Designing a Helical Minibinder for Rhodocytophaga Arsenate Reductase

A binder to this site on Rhodocytophaga arsenate reductase had to meet two chemical demands. Tyrosine, aliphatic residues and glycines formed a largely nonpolar helical surface, while nearby arginines and a glutamate presented mixed charges. All complexes described here were modelled, so both structures and binding outcomes are predictions rather than measurements.

Target sequence: MDFNKDTVLIIYKGNSRSDKEGYGYASALKPHVHDIDVTKEPLTSTQIKEIADKLGVDVEALVDKESDIYKEEYTGMSFDASNWLNILSQKPGLLRTPIIFDGENGHIFESGRDVIKYGTTQKGM

Starting binder sequence: NDDDNKIFRRLIKLLLPLIEAMKKVVEDFDDDEDDVDILEDFYEAAEDVLENDDDLRDKAVFLFFAFLLFVKNLVKKMIDKFDSQ

In silico complex, binder last:
Amino acid sequence: MDFNKDTVLIIYKGNSRSDKEGYGYASALKPHVHDIDVTKEPLTSTQIKEIADKLGVDVEALVDKESDIYKEEYTGMSFDASNWLNILSQKPGLLRTPIIFDGENGHIFESGRDVIKYGTTQKGM
Amino acid sequence: NDDDNKIFRRLIKLLLPLIEAMKKVVEDFDDDEDDVDILEDFYEAAEDVLENDDDLRDKAVFLFFAFLLFVKNLVKKMIDKFDSQ
């Protein structure tokens, strides 16, 4: 994946209104946009690991524990990082999104609308 | 330049009453509380930009672009609702 200073990388769910709003706002952050709709192009385990490493978080931090999939299938379960990588690659609905890399700096947003404040407070730090 | 910053500050200051006017329209037309909350986020973001000079031009360009996108999508949503009547 390309984490360069002139590109915003937007990892989102195309079936999520909140994510699509965040995608729109994020497209204003940099001249070049690289977007990945994980509902159409699921991330591989290698890509998910790379994202976690670039964010500086454990793989489990990428799991959306508020999602219906998590609540129905994974509540109370404990897995290691390797298992979570496989699960996230198979079930993109479990991925916390949107994940936006504004150049080399990445962030997991709770909601697409949070990009508005990000763009006016974080940019040019 | 300082002159550029003055222009962008004036443009952002014009955005504040526009956002307030749009909140009233959305409250009357659209029961989606997310749209009102998003407009409040834009208002707060505009105030934050006005409070300092760091990267004012880049922040202003981002804010106007993002706001125009929101307005475009809001208008489209309103048109779709009228067509469903």

The 85-residue binder approached mainly through its second helix, including positions 34 to 49, and its third, including positions 58 to 77. Each variant was compared with the template, the best design so far. Mutations always refer to the binder.

(1) Phe42→Ile + Asp55→Asn + Leu68→Ala + Lys72→Ser was predicted to show weaker binding than the template. Phe42 had lain against target Tyr25 and Ile116, but the smaller isoleucine reached only Ile116. The other mutated positions made little or no contact. Lost aromatic packing was a plausible cause, although no mutation was tested alone.

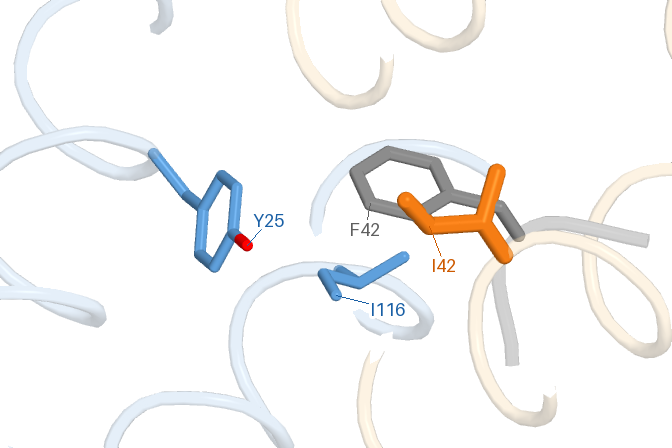
Phe42→Ile beside target Tyr25 and Ile116, with the old side chain in gray, the new in orange and target residues in blue. In every panel, a dashed line is a polar contact in that particular model; the discussion ignores those that don't recur across predictions.

(2) Asp37→Lys, according to the model, probably impaired recognition of the target. Aspartate had formed a salt bridge and a backbone hydrogen bond with target Arg113, which lysine only grazed. Reversing the charge apparently removed an attraction without supplying another.

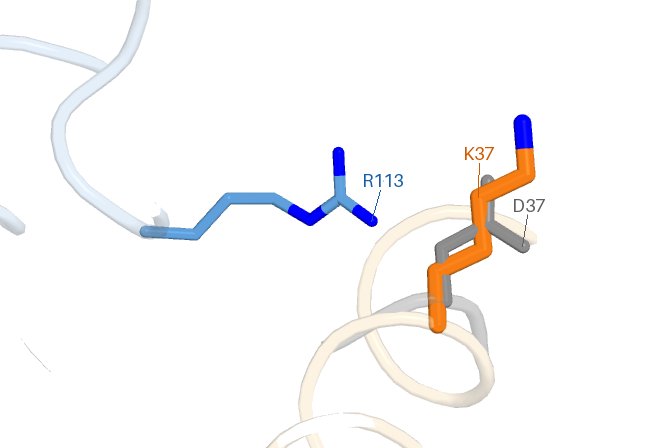
Asp37→Lys beside target Arg113.

(3) Glu44→Ile left predicted binding about level. Glutamate's salt bridge to target Lys117 disappeared, and isoleucine found no lasting partner, suggesting that this ion pair contributed little.

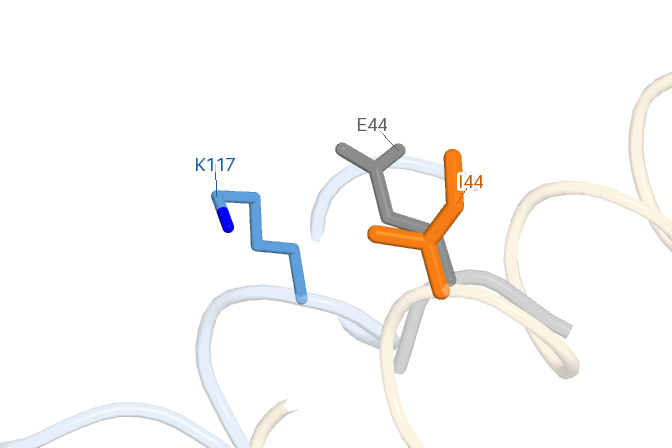
Glu44→Ile beside target Lys117.

(4) Phe65→Lys was predicted to enhance affinity relative to the template. The ring had scarcely reached target Ala28, whereas lysine packed against it. Its flexible hydrocarbon stem may have fitted better while leaving the charged tip in water. This variant became the template.

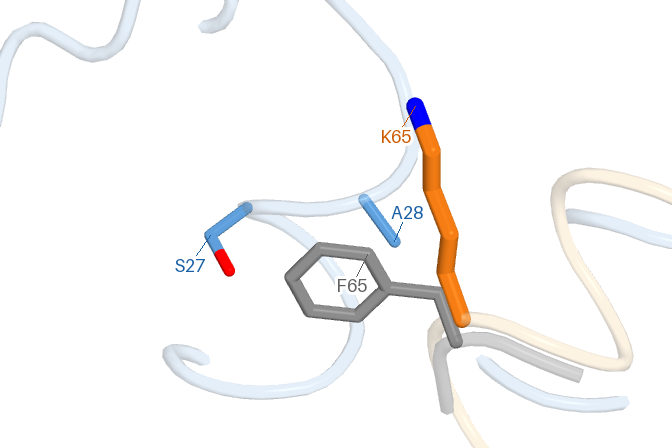
Phe65→Lys near target Ser27 and Ala28.

(5) Asp32→Asn + Asp35→Met + Asp41→Ala + Lys77→Leu was expected to bind less tightly than the template. Salt bridges from positions 32 and 41 to target Arg17 and Arg113, respectively, were lost, and the binder shifted. Ala41 now met target Glu21 and Tyr25, while binder Asp34 paired with target Lys20 and Asp37 switched from Arg113 to Arg17. Binder Phe42 and Ala45 left target Ile116 and Thr120. The removed acids may together have held the helix in register.

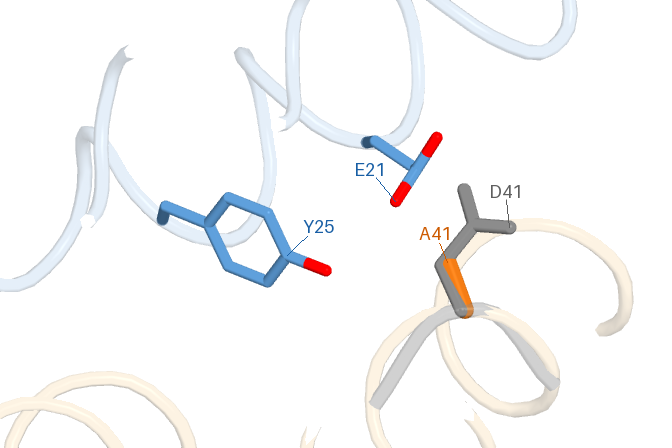
Asp41→Ala near target Glu21 and Tyr25, with the old binder superimposed on the new pose.

(6) With Lys77→Arg, computed engagement of the target likely remained steady. Both side chains placed a positive charge near target Arg17, and arginine found no new partner. Lysine was retained.

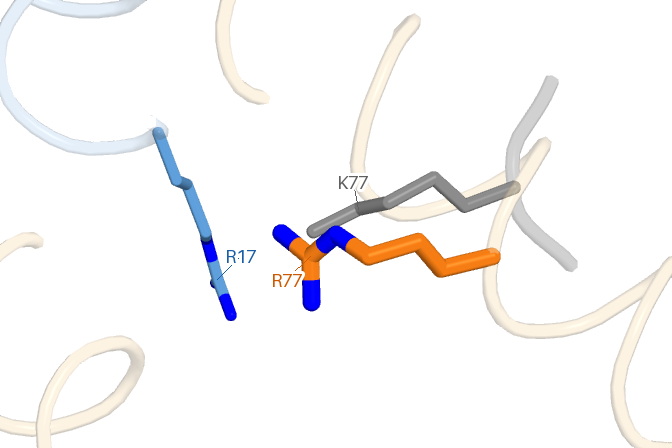
Lys77→Arg beside target Arg17.

(7) Asp34→Glu + Asp37→Lys + Phe70→Ala + Lys77→Arg was predicted to bind more strongly than the template. Where Asp34 had made no steady contact, the longer Glu34 packed against target Arg17 and Arg113 and formed a salt bridge with the latter. Lys37 gave up aspartate's bridge but lay along Arg113 despite their like charges. Ala70 settled against target Tyr25, which phenylalanine had only brushed, and Arg77 packed on Arg17 and paired with target Glu21.

Glu34 may have taken over the role of Asp37, which would explain why a mutation unfavorable alone was tolerated here. Individual credit could not be assigned, and all four mutations entered the template.

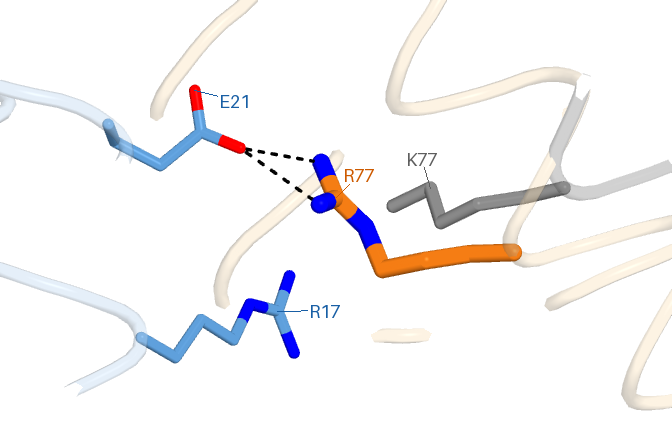
Lys77→Arg near target Arg17 and Glu21.

(8) Asp35→Gln + Lys37→Tyr + Asp41→Glu + Arg77→Asp, in the model, greatly impaired recognition. Position 35 lost a salt bridge to target Arg17, and position 41 lost its bridge to Arg113 despite keeping its charge. Tyr37 still packed on Arg113. Asp77 paired with Arg17 but abandoned target Glu21, which now lay near the like charge of binder Glu34. One new ion pair evidently could not compensate for the disrupted network.

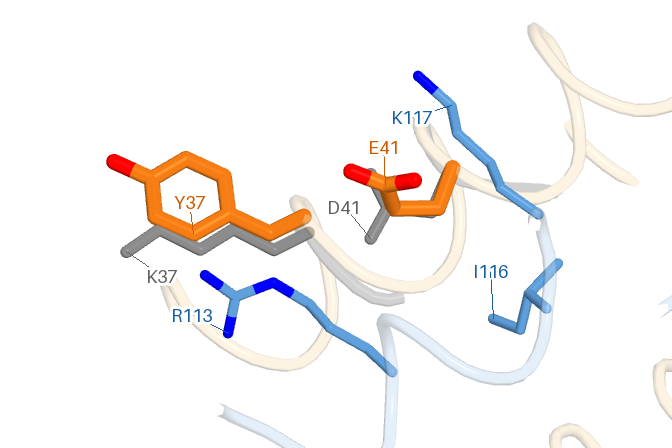
Asp41→Glu + Lys37→Tyr near target Arg113, Ile116 and Lys117.

(9) Glu34→Ile + Phe42→Asn + Asp58→Leu + Phe62→Ala sent predicted binding sharply downward. No reliable complex emerged, so new contacts could not be described. In the template, Glu34 had paired with target Arg113 and the two phenylalanines had covered much of the nonpolar surface, while Asp58 was marginal. Removing both rings probably stripped out the interface's core, although the mutations were not separated.

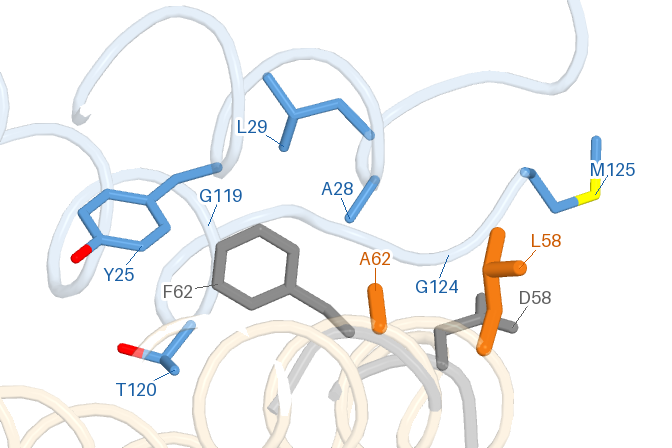
Phe62→Ala + Asp58→Leu, superimposed on the earlier pose, near target Tyr25, Ala28, Leu29, Gly119, Thr120, Gly124 and Met125.

(10) Arg77→Ala was predicted to reduce affinity. Alanine lost both the salt bridge to target Glu21 and the packing on Arg17, and binder Ile38 and Glu34 also lost packing with those residues. In this template, arginine's contacts appeared to outweigh any repulsion from Arg17.

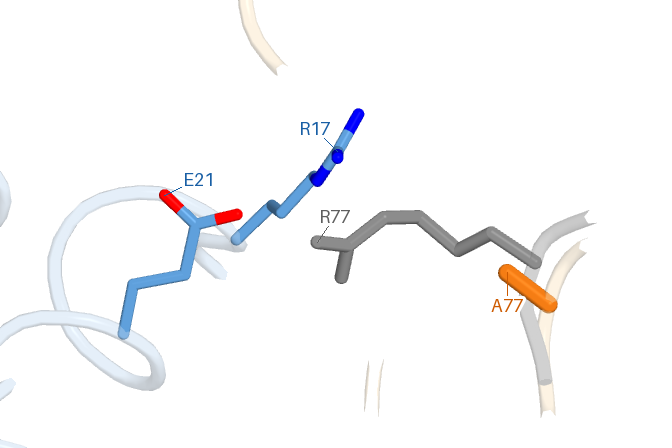
Arg77→Ala near target Arg17 and Glu21.

(11) Phe62→Ile was expected to bind far less tightly than the template. The ring had spanned target Ala28, Leu29, Ile116, Gly119 and Thr120, but isoleucine kept only Gly119. Hydrophobicity alone was apparently insufficient, since a short, branched side chain could not cover the same area.

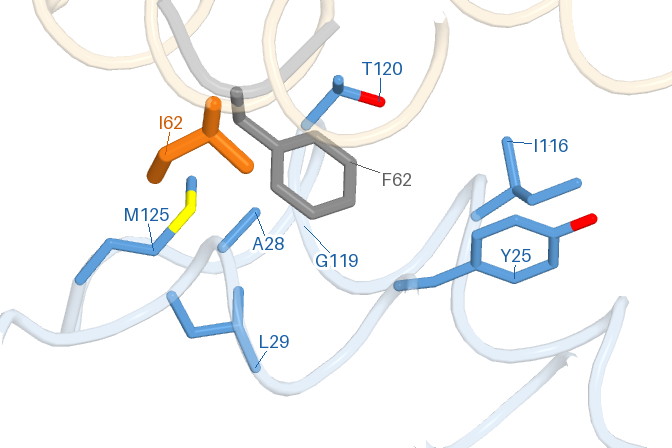
Phe62→Ile among target Tyr25, Ala28, Leu29, Ile116, Gly119, Thr120 and Met125.

(12) With Ala66→Met, computed engagement fell steeply. Alanine had lightly touched target Tyr25 and Ala28, whereas methionine packed against Tyr25 and Ile116. Elsewhere, binder Asp41 came near the like charge of target Asp114. The added packing did not explain the decline, but the extra bulk may have disturbed how the helices seated.

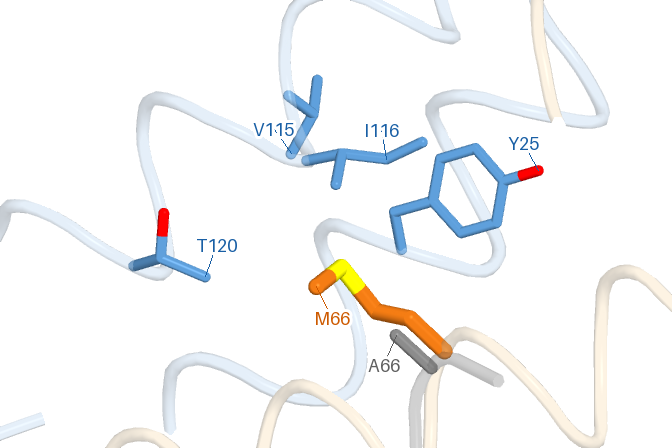
Ala66→Met among target Tyr25, Val115, Ile116 and Thr120.

(13) Asp32→Glu + Glu44→Asp + Lys65→His + Ala66→Phe was predicted to show much weaker binding, and the model found no dependable pose. The original acids had paired with target Arg17 and Lys117, and Lys65 had rested on Ala28. Crowding by Phe66 would agree with the methionine result, but the other mutations could also have contributed.

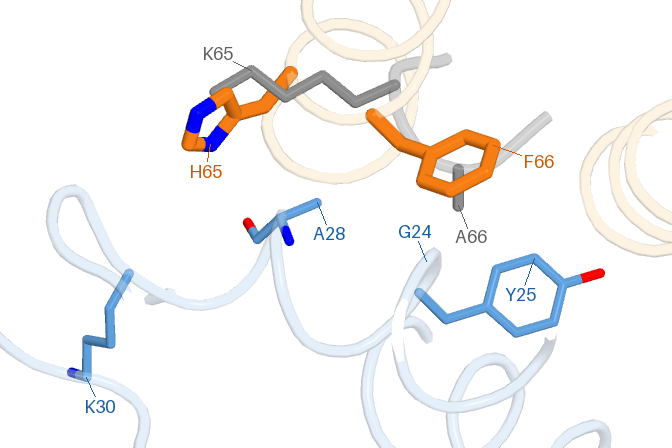
Ala66→Phe + Lys65→His near target Gly24, Tyr25, Ala28 and Lys30.

(14) Ala45→Ser, by the model's estimate, left recognition intact. Serine, only slightly larger, preserved the packing against target Thr120. A hydrogen bond from binder Asp55 to the backbone of target Gly124 vanished at no evident cost. The template kept alanine.

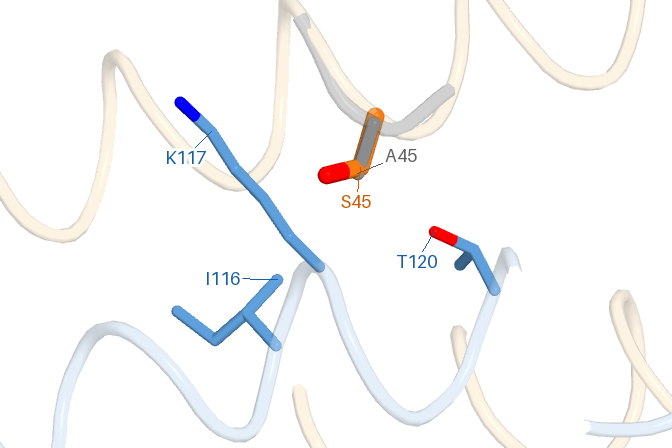
Ala45→Ser near target Ile116, Lys117 and Thr120.

(15) Leu69→Lys moved predicted binding upward. Lysine packed on target Gly24 as leucine had, while binder Asn73 gained packing and a hydrogen bond with target Glu21, and binder Lys59 reached target Thr121. The benefit may therefore have come indirectly, from a small adjustment along the third helix. This variant became the template.

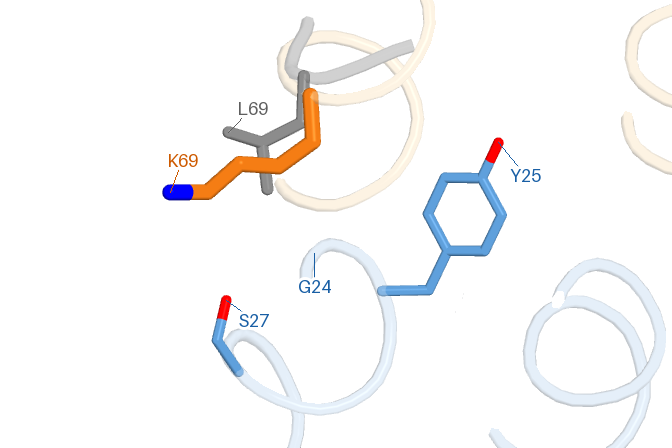
Leu69→Lys near target Gly24, Tyr25 and Ser27.

(16) Ala66→Gln was predicted to reduce affinity severely. Alanine had packed against target Tyr25, but glutamine yielded no credible complex. Polar and nonpolar replacements had both fared poorly, pointing to size as the likely constraint.

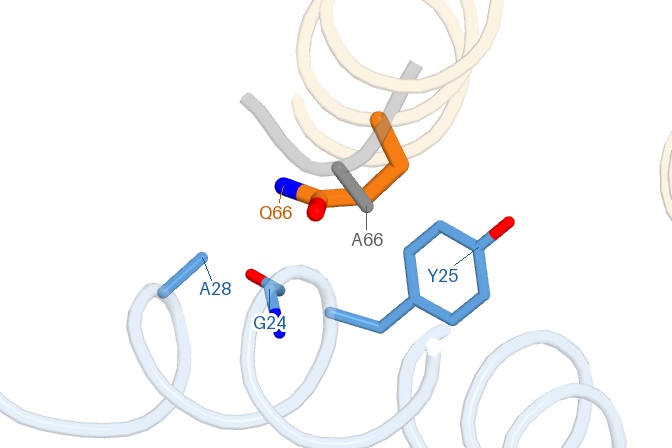
Ala66→Gln near target Gly24, Tyr25 and Ala28.

The best design overall was variant 15, which carried Asp34→Glu + Asp37→Lys + Phe65→Lys + Leu69→Lys + Phe70→Ala + Lys77→Arg. Its interface was modelled with confidence, and its predicted binding far exceeded that of the starting design.

Final binder sequence: NDDDNKIFRRLIKLLLPLIEAMKKVVEDFDDDEEDVKILEDFYEAAEDVLENDDDLRDKAVFLFKAFLKAVKNLVKRMIDKFDSQ

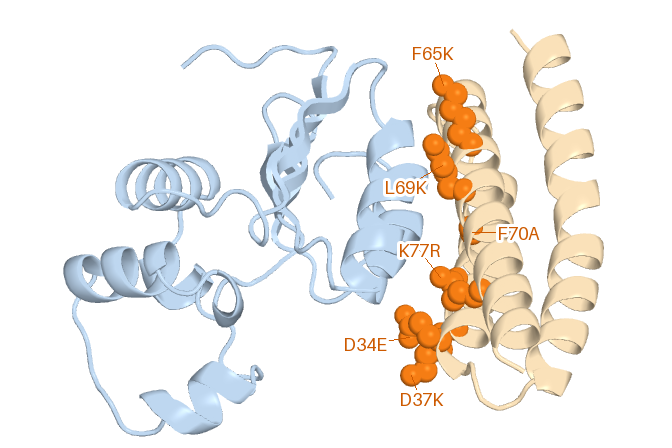
The final complex, with the target in pale blue, the binder in pale orange and side chains differing from the start as orange spheres.

The predictions favored an aromatic core with charged partners beside it. Binder Phe62 covered the surface from target Tyr25, Ala28 and Leu29 to Ile116, Gly119 and Thr120, with Phe42 probably supporting it at Tyr25 and Ile116. Position 66 needed to stay small, and position 45 accepted alanine or serine. At 65 and 69, lysine was preferred to the original hydrophobic residues.

The favored charge arrangement placed binder Asp32 and Asp35 against target Arg17, Glu34 and Asp41 against Arg113, and Arg77 against Glu21, whereas Glu44 was dispensable. The models argued against replacing the core rings with smaller side chains, enlarging position 66, truncating Arg77, or removing acids that faced the target's arginines without supplying another partner.